# Editing a nanobody against a PqqD family protein

The starting design was a 121-residue nanobody (VHH) that sat against a PqqD family protein from Actinomycetes, mostly through its CDR2. Nothing was measured in a lab: every structure and binding outcome here is a prediction.

Target: MYSLSKAITWNDVDDGAVILVHGTGEYLHIDSATCYAVQRLVNGSTLSQLIDELSKRYQEVTPEQLYSDYEDVLRILVGKGILEELQ

Starting nanobody: QVQLQESGGGLVQAGGSLRLSCAASRSISDKFNLNWYRQPPGMQRELVATIFLDRILSYADSVKGRFTISRDRARNTVYLQMNSLKPEDTGVYYCNAAKNYYDEDDVEDYWGQGTQVTVSS

Here is the predicted structure of the unmutated complex.
């Protein structure tokens, strides 16, 4: 599953979050939908469980497209050192 | 195939502002990251700001709180709003559209020709 890296600073803002990555000094802004996804995944939901929930909310997007989109987002956050993928 | 063209560079005094524009010849898929790079005199090109998947905005530490990347989908244009400019921000600024991951590597990155930004003290 996922955990939040300890090498970042996370600050909630009105439309998402601002993240400082300590090793690179990089600053990111992520939107509210991404913040929600991260919260669910770091609290033990699987990606499949998250997509099942989101599919009820976004009826004009297939579950397969949602899965692909969020998989891409997670790949970016792992690559940036914001999330760590656990076994 | 996408053509990218930057504009909006110029000479500005320290503390001033510029807005760079990057016009794309056609709509760019959300599978591309949209980037601004800069090349300071005598230095390697460095990443300044990115829009990932239309959701995640990323900035180099050196431009934190001063630069804002944004996008106007209707105009196929990416912007870099640069405020509180410093002499250290001097360089050639490039627009770039790049794939998120290498497993789709049959499609090359797209680059603009660059626009000069000069910040005087």

Numbering runs sequentially along each chain, not by an antibody scheme. The binder's Arg55, Leu57 and Tyr59 formed backbone hydrogen bonds with the target's Asp31, Leu-flanked strand residues His29 and Tyr27, respectively. Nearby, binder Phe52, Leu53 and Ile56 leaned on a target helix, where binder Lys31 made a salt bridge to Asp72. Each candidate was built from the best design so far, the baseline.

## Candidate 1: Leu53Gly, Leu57Ile, Ser58Leu

Leu53 rested on target Asp72, Val73 and Ile76, Leu57 lay against His29, and Ser58 hydrogen-bonded to Glu26. These edits were predicted to weaken binding greatly. No reliable pose emerged, but glycine plausibly left the helix uncovered.

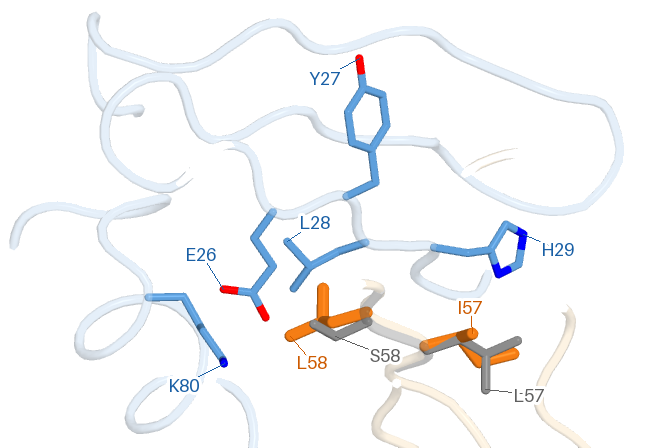
Ser58Leu and Leu57Ile overlaid on the baseline pose near target Glu26, Leu28 and His29, with old side chains gray, new ones orange and target residues blue. These views use one predicted model apiece and draw its polar contacts as dashes; only those that persist from model to model count as bonds in the text.

## Candidate 2: Arg55Asp, Leu57Phe, Ser58Lys

Arg55 formed a salt bridge with target Asp31, while Leu57 and Ser58 lined the target strand. The variant's modelled grip loosened sharply. Its placement was uncertain, though an aspartate facing Asp31 would probably be repelled.

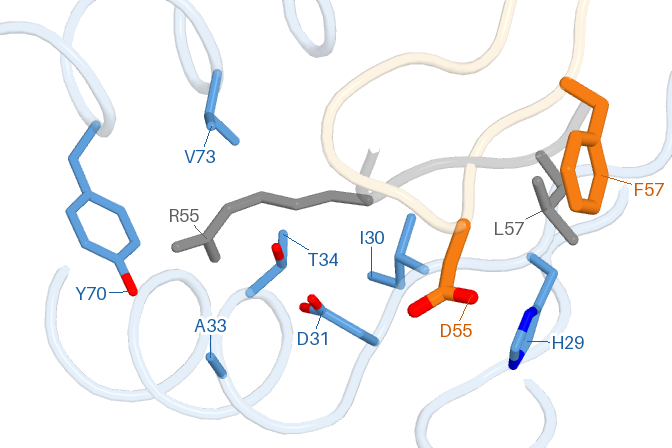
Arg55Asp and Leu57Phe near target His29, Asp31 and Tyr70.

## Candidate 3: Phe52Trp, Leu57Gln, Ser58Val

Phe52 touched target Ile76 and Lys80, Leu57 touched His29, and Ser58 met Glu26 and Leu28. The computed effect was reduced engagement relative to the baseline. Without a trustworthy pose, contacts could not explain the loss.

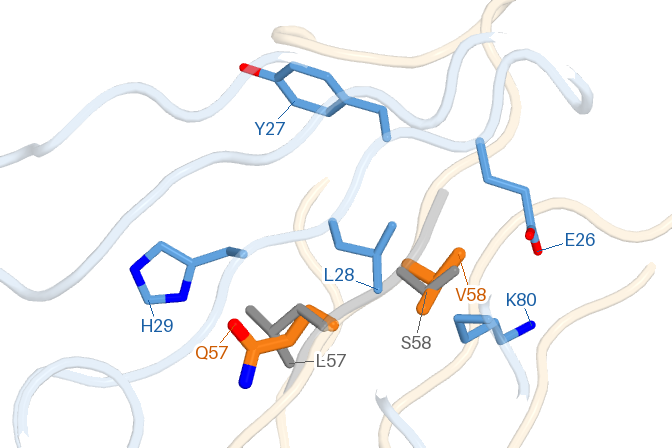
Ser58Val and Leu57Gln near target Glu26, Leu28 and His29.

## Candidate 4: Phe52Leu, Leu57Phe, Tyr59Leu

Phe52 sat on the target helix, while Leu57 and Tyr59 paired with target His29 and Tyr27. Predicted recognition was far poorer than the baseline's. The complex was unresolved, perhaps because helix and strand contacts were disturbed together.

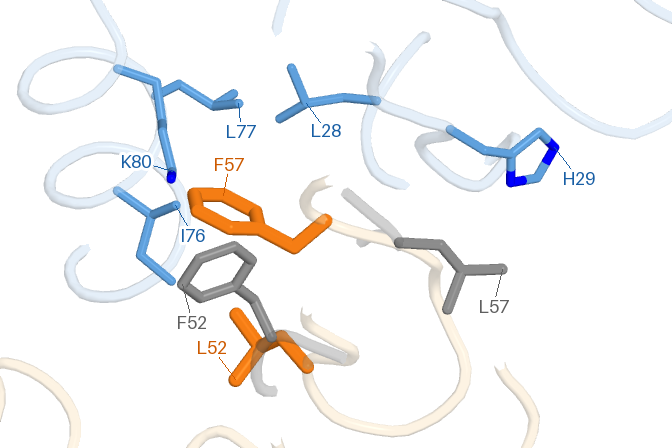
Leu57Phe and Phe52Leu overlaid on the baseline pose near target His29, Ile76 and Lys80.

## Candidate 5: Arg55Tyr, Ile56Tyr, Tyr101Gln

Arg55 bonded to target Asp31, Thr34 and Tyr70, and Ile56 nestled against Ile30 and Leu77. In CDR3, Tyr101 had no steady partner. This binder was expected to engage far less tightly. It found no clear pose; lost charge at 55 and crowding at 56 were possible causes.

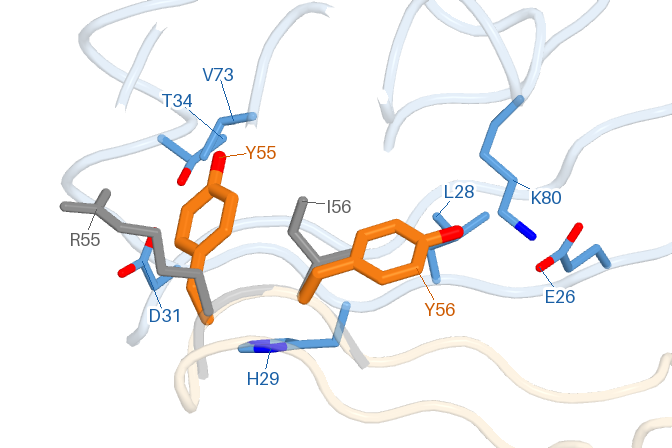
Ile56Tyr and Arg55Tyr overlaid on the baseline pose near target Leu28, Asp31 and Val73.

## Candidate 6: Ile56Leu, Tyr101Trp, Glu104Pro

Of these residues, only Ile56 consistently touched the target, at Ile30 and Leu77. The model's guess was much weaker binding, with no dependable pose. Leucine's different branching may have fitted badly, or proline may have distorted CDR3.

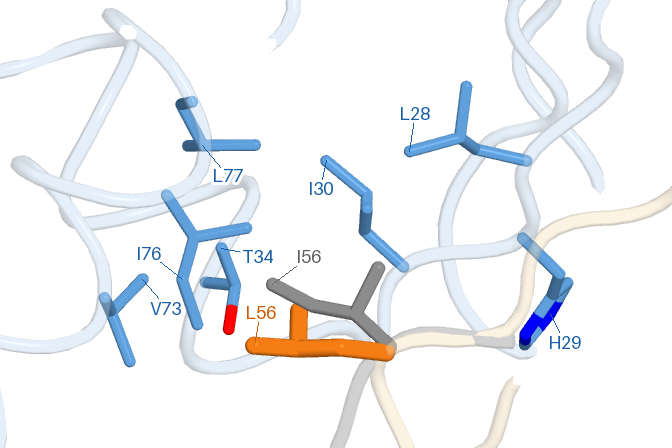
Ile56Leu overlaid on the baseline pose near target Ile30, Val73 and Leu77.

## Candidate 7: Leu53Ile, Arg55Tyr, Ile56Met

Leu53 and Ile56 covered nonpolar target residues, including Val73 and Ile30, while Arg55 paired with Asp31. The screen predicted a large loss of binding. The pose was doubtful, but tyrosine could not have kept the salt bridge, which may have contributed.

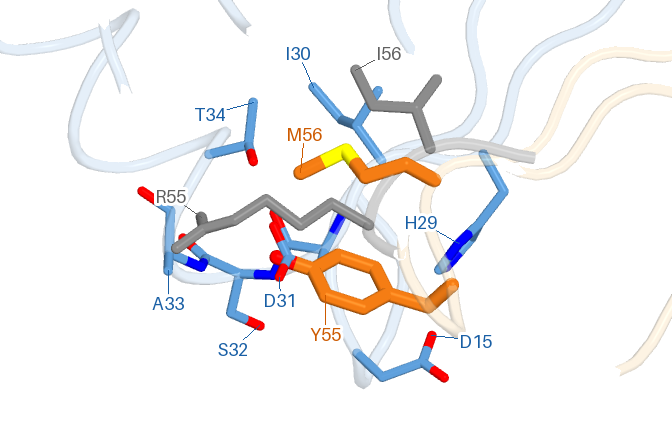
Arg55Tyr and Ile56Met overlaid on the baseline pose near target Ile30, Asp31 and Thr34.

## Candidate 8: Phe52Asp, Leu53Phe, Tyr59Arg

Phe52 and Leu53 shared target Ile76, and Tyr59 paired with Tyr27. The predicted grip slackened greatly, leaving no convincing arrangement. Placing a charged aspartate against nonpolar Ile76 was one likely cost.

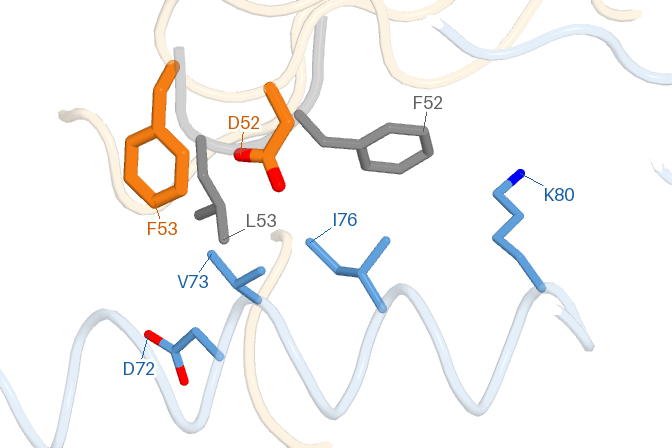
Leu53Phe and Phe52Asp overlaid on the baseline pose near target Val73, Ile76 and Lys80.

## Candidate 9: Phe52Tyr, Tyr101Asp, Asp109Glu

Phe52 lay on target Ile76 and Lys80, whereas Tyr101 and Asp109 in CDR3 made no lasting contact. Computed engagement improved greatly, and all three edits entered the baseline.

Tyr52 kept the ring's packing and added a hydrogen bond to target Lys80, while binder Arg55 gained contact with Val73. A hydroxyl that reaches lysine without sacrificing the ring is an appealing explanation, although the CDR3 edits may have helped indirectly.

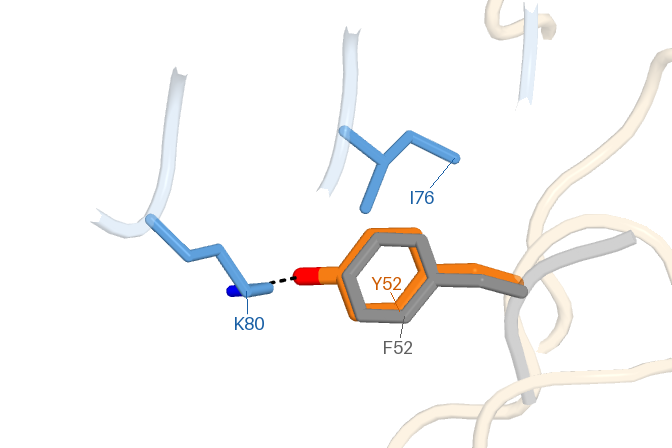
Phe52Tyr beside target Ile76 and Lys80.

## Candidate 10: Tyr52Trp, Arg55Phe, Tyr102Arg

Tyr52 bonded to target Lys80, Arg55 paired with Asp31, and Tyr102 rested on Arg75. Modelled recognition fell far below the baseline's. No pose was secure, but losing a salt bridge and bringing arginines together could both have hurt.

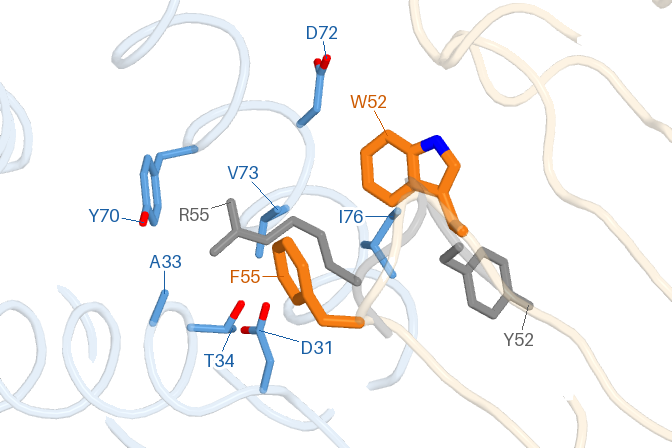
Arg55Phe and Tyr52Trp overlaid on the baseline pose near target Asp31, Tyr70 and Ile76.

## Candidate 11: Tyr52Lys, Arg55Asp, Tyr102Asp

The same binder positions faced target Lys80, Asp31 and Arg75. This variant was predicted to hold much less tightly. It could not be placed reliably, perhaps because Lys52 and Asp55 each confronted a like charge.

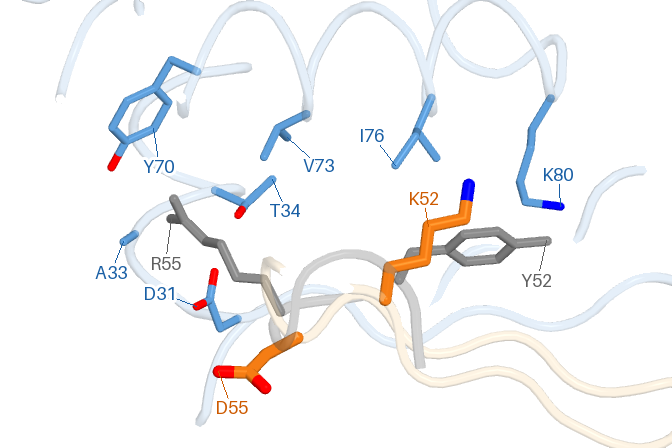
Arg55Asp and Tyr52Lys overlaid on the baseline pose near target Asp31, Ile76 and Lys80.

## Candidate 12: Lys31His, Ser58Trp, Tyr59Val

Lys31 paired with target Asp72, Ser58 with Glu26, and Tyr59 with Tyr27. The model suggested far weaker binding and gave no firm pose. Mostly neutral histidine probably gave up the salt bridge, and tryptophan may have crowded the strand.

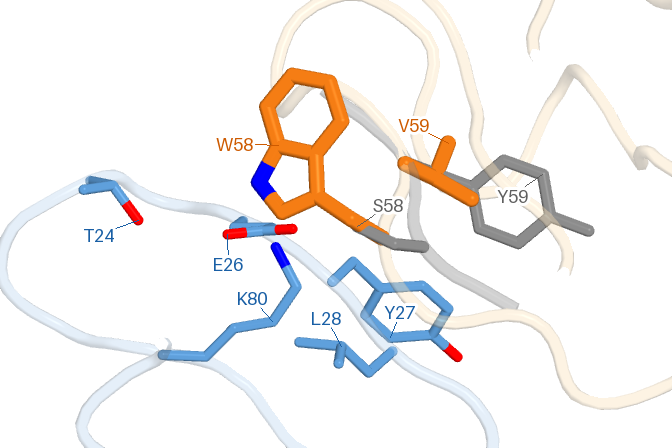
Ser58Trp and Tyr59Val overlaid on the baseline pose near target Glu26, Tyr27 and Leu28.

## Candidate 13: Asp30Tyr, Leu57Ala, Asp105Gly

Asp30 in CDR1 and Asp105 in CDR3 had no steady partners, while Leu57 lay against target His29. The edits were predicted to strengthen binding, and all were carried forward.

Tyr30 hydrogen-bonded to target Gln65 and Asp69, and binder Lys31 gained a salt bridge to Asp69. Ala57 lost its side-chain packing but kept the backbone bond. Replacing an acid near an acidic helix plausibly helped, though no edit was tested alone.

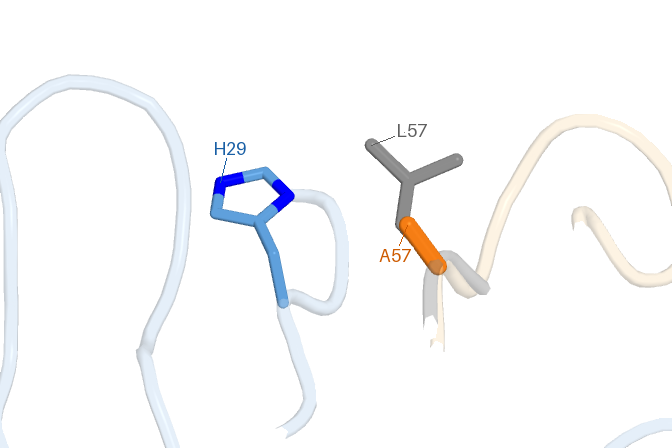
Leu57Ala beside target His29.

## Candidate 14: Tyr30Phe, Leu53Gln, Tyr59Val

Tyr30 bonded to target Gln65 and Asp69, Leu53 covered Asp72, Val73 and Ile76, and Tyr59 lay along Tyr27. The computed grip loosened greatly.

Phe30 still touched target Asp69 but, lacking a hydroxyl, lost the hydrogen bonds. Gln53 no longer reached Val73, and Val59 only grazed Tyr27. Any of these losses could have mattered.

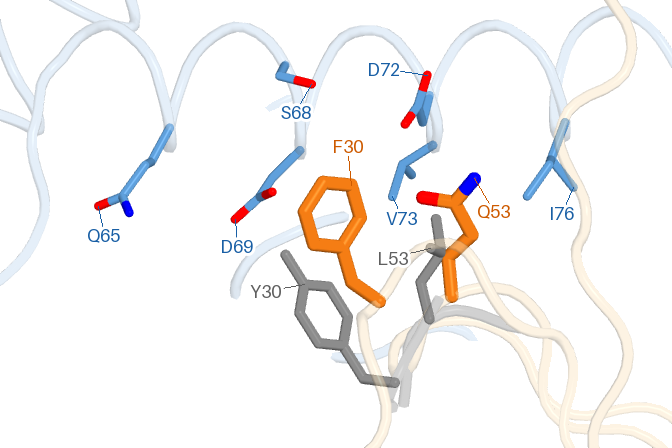
Leu53Gln and Tyr30Phe near target Gln65, Asp69 and Val73.

## Candidate 15: Ala57Leu, Ser58Val, Glu104Thr

Ala57 held target His29 by its backbone alone, Ser58 met Glu26 and Leu28, and Glu104 had no stable contact. Predicted engagement improved, making this the baseline.

Leu57 regained its packing against target His29. Val58 traded serine's hydrogen bond for packing across Glu26, Leu28 and Lys80, while Thr104 stayed unengaged. Elsewhere, binder Lys31 gained a hydrogen bond to Ser68, and Tyr52 lost its bond to Lys80. Fuller packing along the strand may have outweighed the lost bonds. Ser58Val had also appeared in candidate 3, so its company evidently mattered.

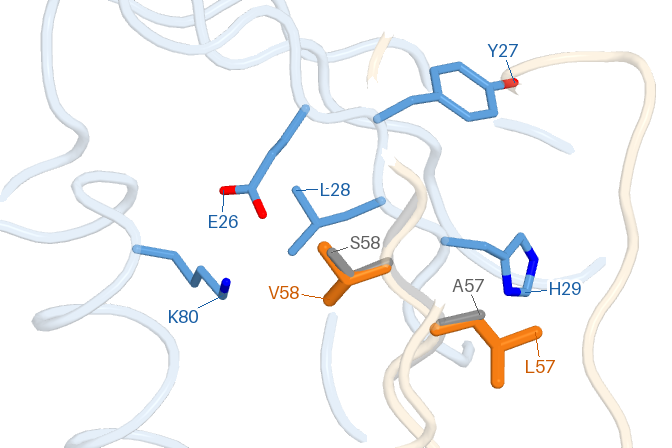
Ser58Val and Ala57Leu near target Glu26, Leu28, His29 and Lys80.

## Candidate 16: Leu57Phe, Val58Pro, Tyr59Phe

These residues ran along the target strand from Glu26 to His29. Predicted recognition was far poorer than the baseline's.

The binder adopted a different pose, with Phe57 on target Ser32, Ala33 and Tyr36, and neither Pro58 nor Phe59 in steady contact. Proline's constrained backbone may have broken the strand pairing.

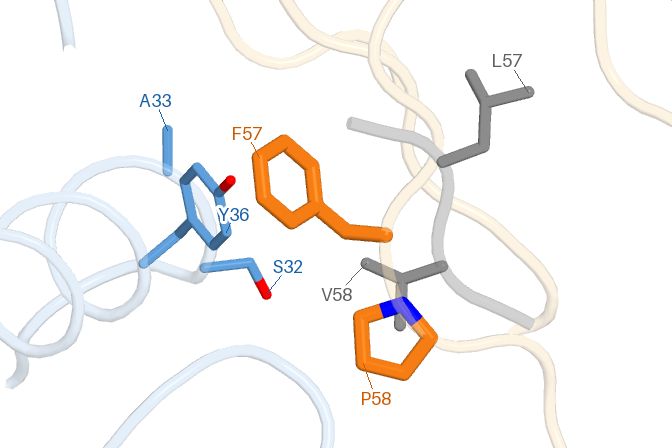
Leu57Phe and Val58Pro near target Ser32, Ala33 and Tyr36, with the baseline binder overlaid on the new pose.

## What this target wants

Candidate 15 was the best design, predicted to bind far better than the start. It carried Asp30Tyr, Phe52Tyr, Ser58Val, Tyr101Asp, Glu104Thr, Asp105Gly and Asp109Glu.

Final nanobody: QVQLQESGGGLVQAGGSLRLSCAASRSISYKFNLNWYRQPPGMQRELVATIYLDRILVYADSVKGRFTISRDRARNTVYLQMNSLKPEDTGVYYCNAAKNDYDTGDVEEYWGQGTQVTVSS

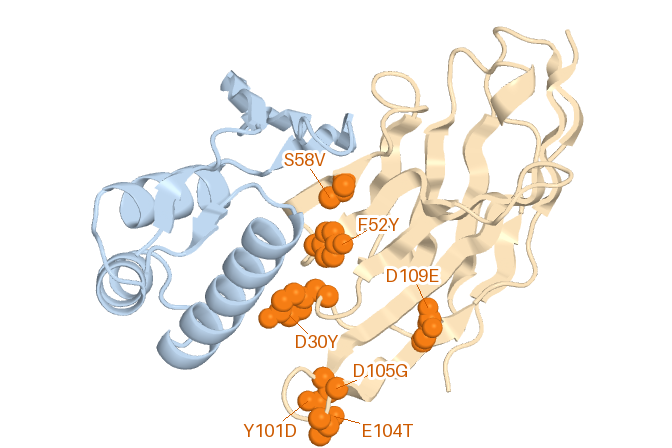
The final complex, with the target pale blue, the binder pale orange and side chains that differ from the start as orange spheres.

The predictions favored a CDR2 whose backbone paired with target Tyr27, His29 and Asp31, using binder Arg55, Leu57, a compact Val58 and Tyr59. Alanine was also tolerated at 57. The target's nonpolar patch around Ile30, Val73 and Ile76 suited tyrosine at binder position 52 and aliphatic Leu53 and Ile56. Its acidic stretch at Asp69 and Asp72 suited a hydrogen-bonding Tyr30 and a positive Lys31. CDR3 contributed little direct contact beyond Tyr102 on target Arg75.

Every candidate that replaced binder Leu53, Arg55, Ile56 or Tyr59 fared much worse in the model, although edits always came in groups. The predictions therefore favored keeping those residues and avoiding like charges across the interface, as well as proline or bulky rings at 57 and 58.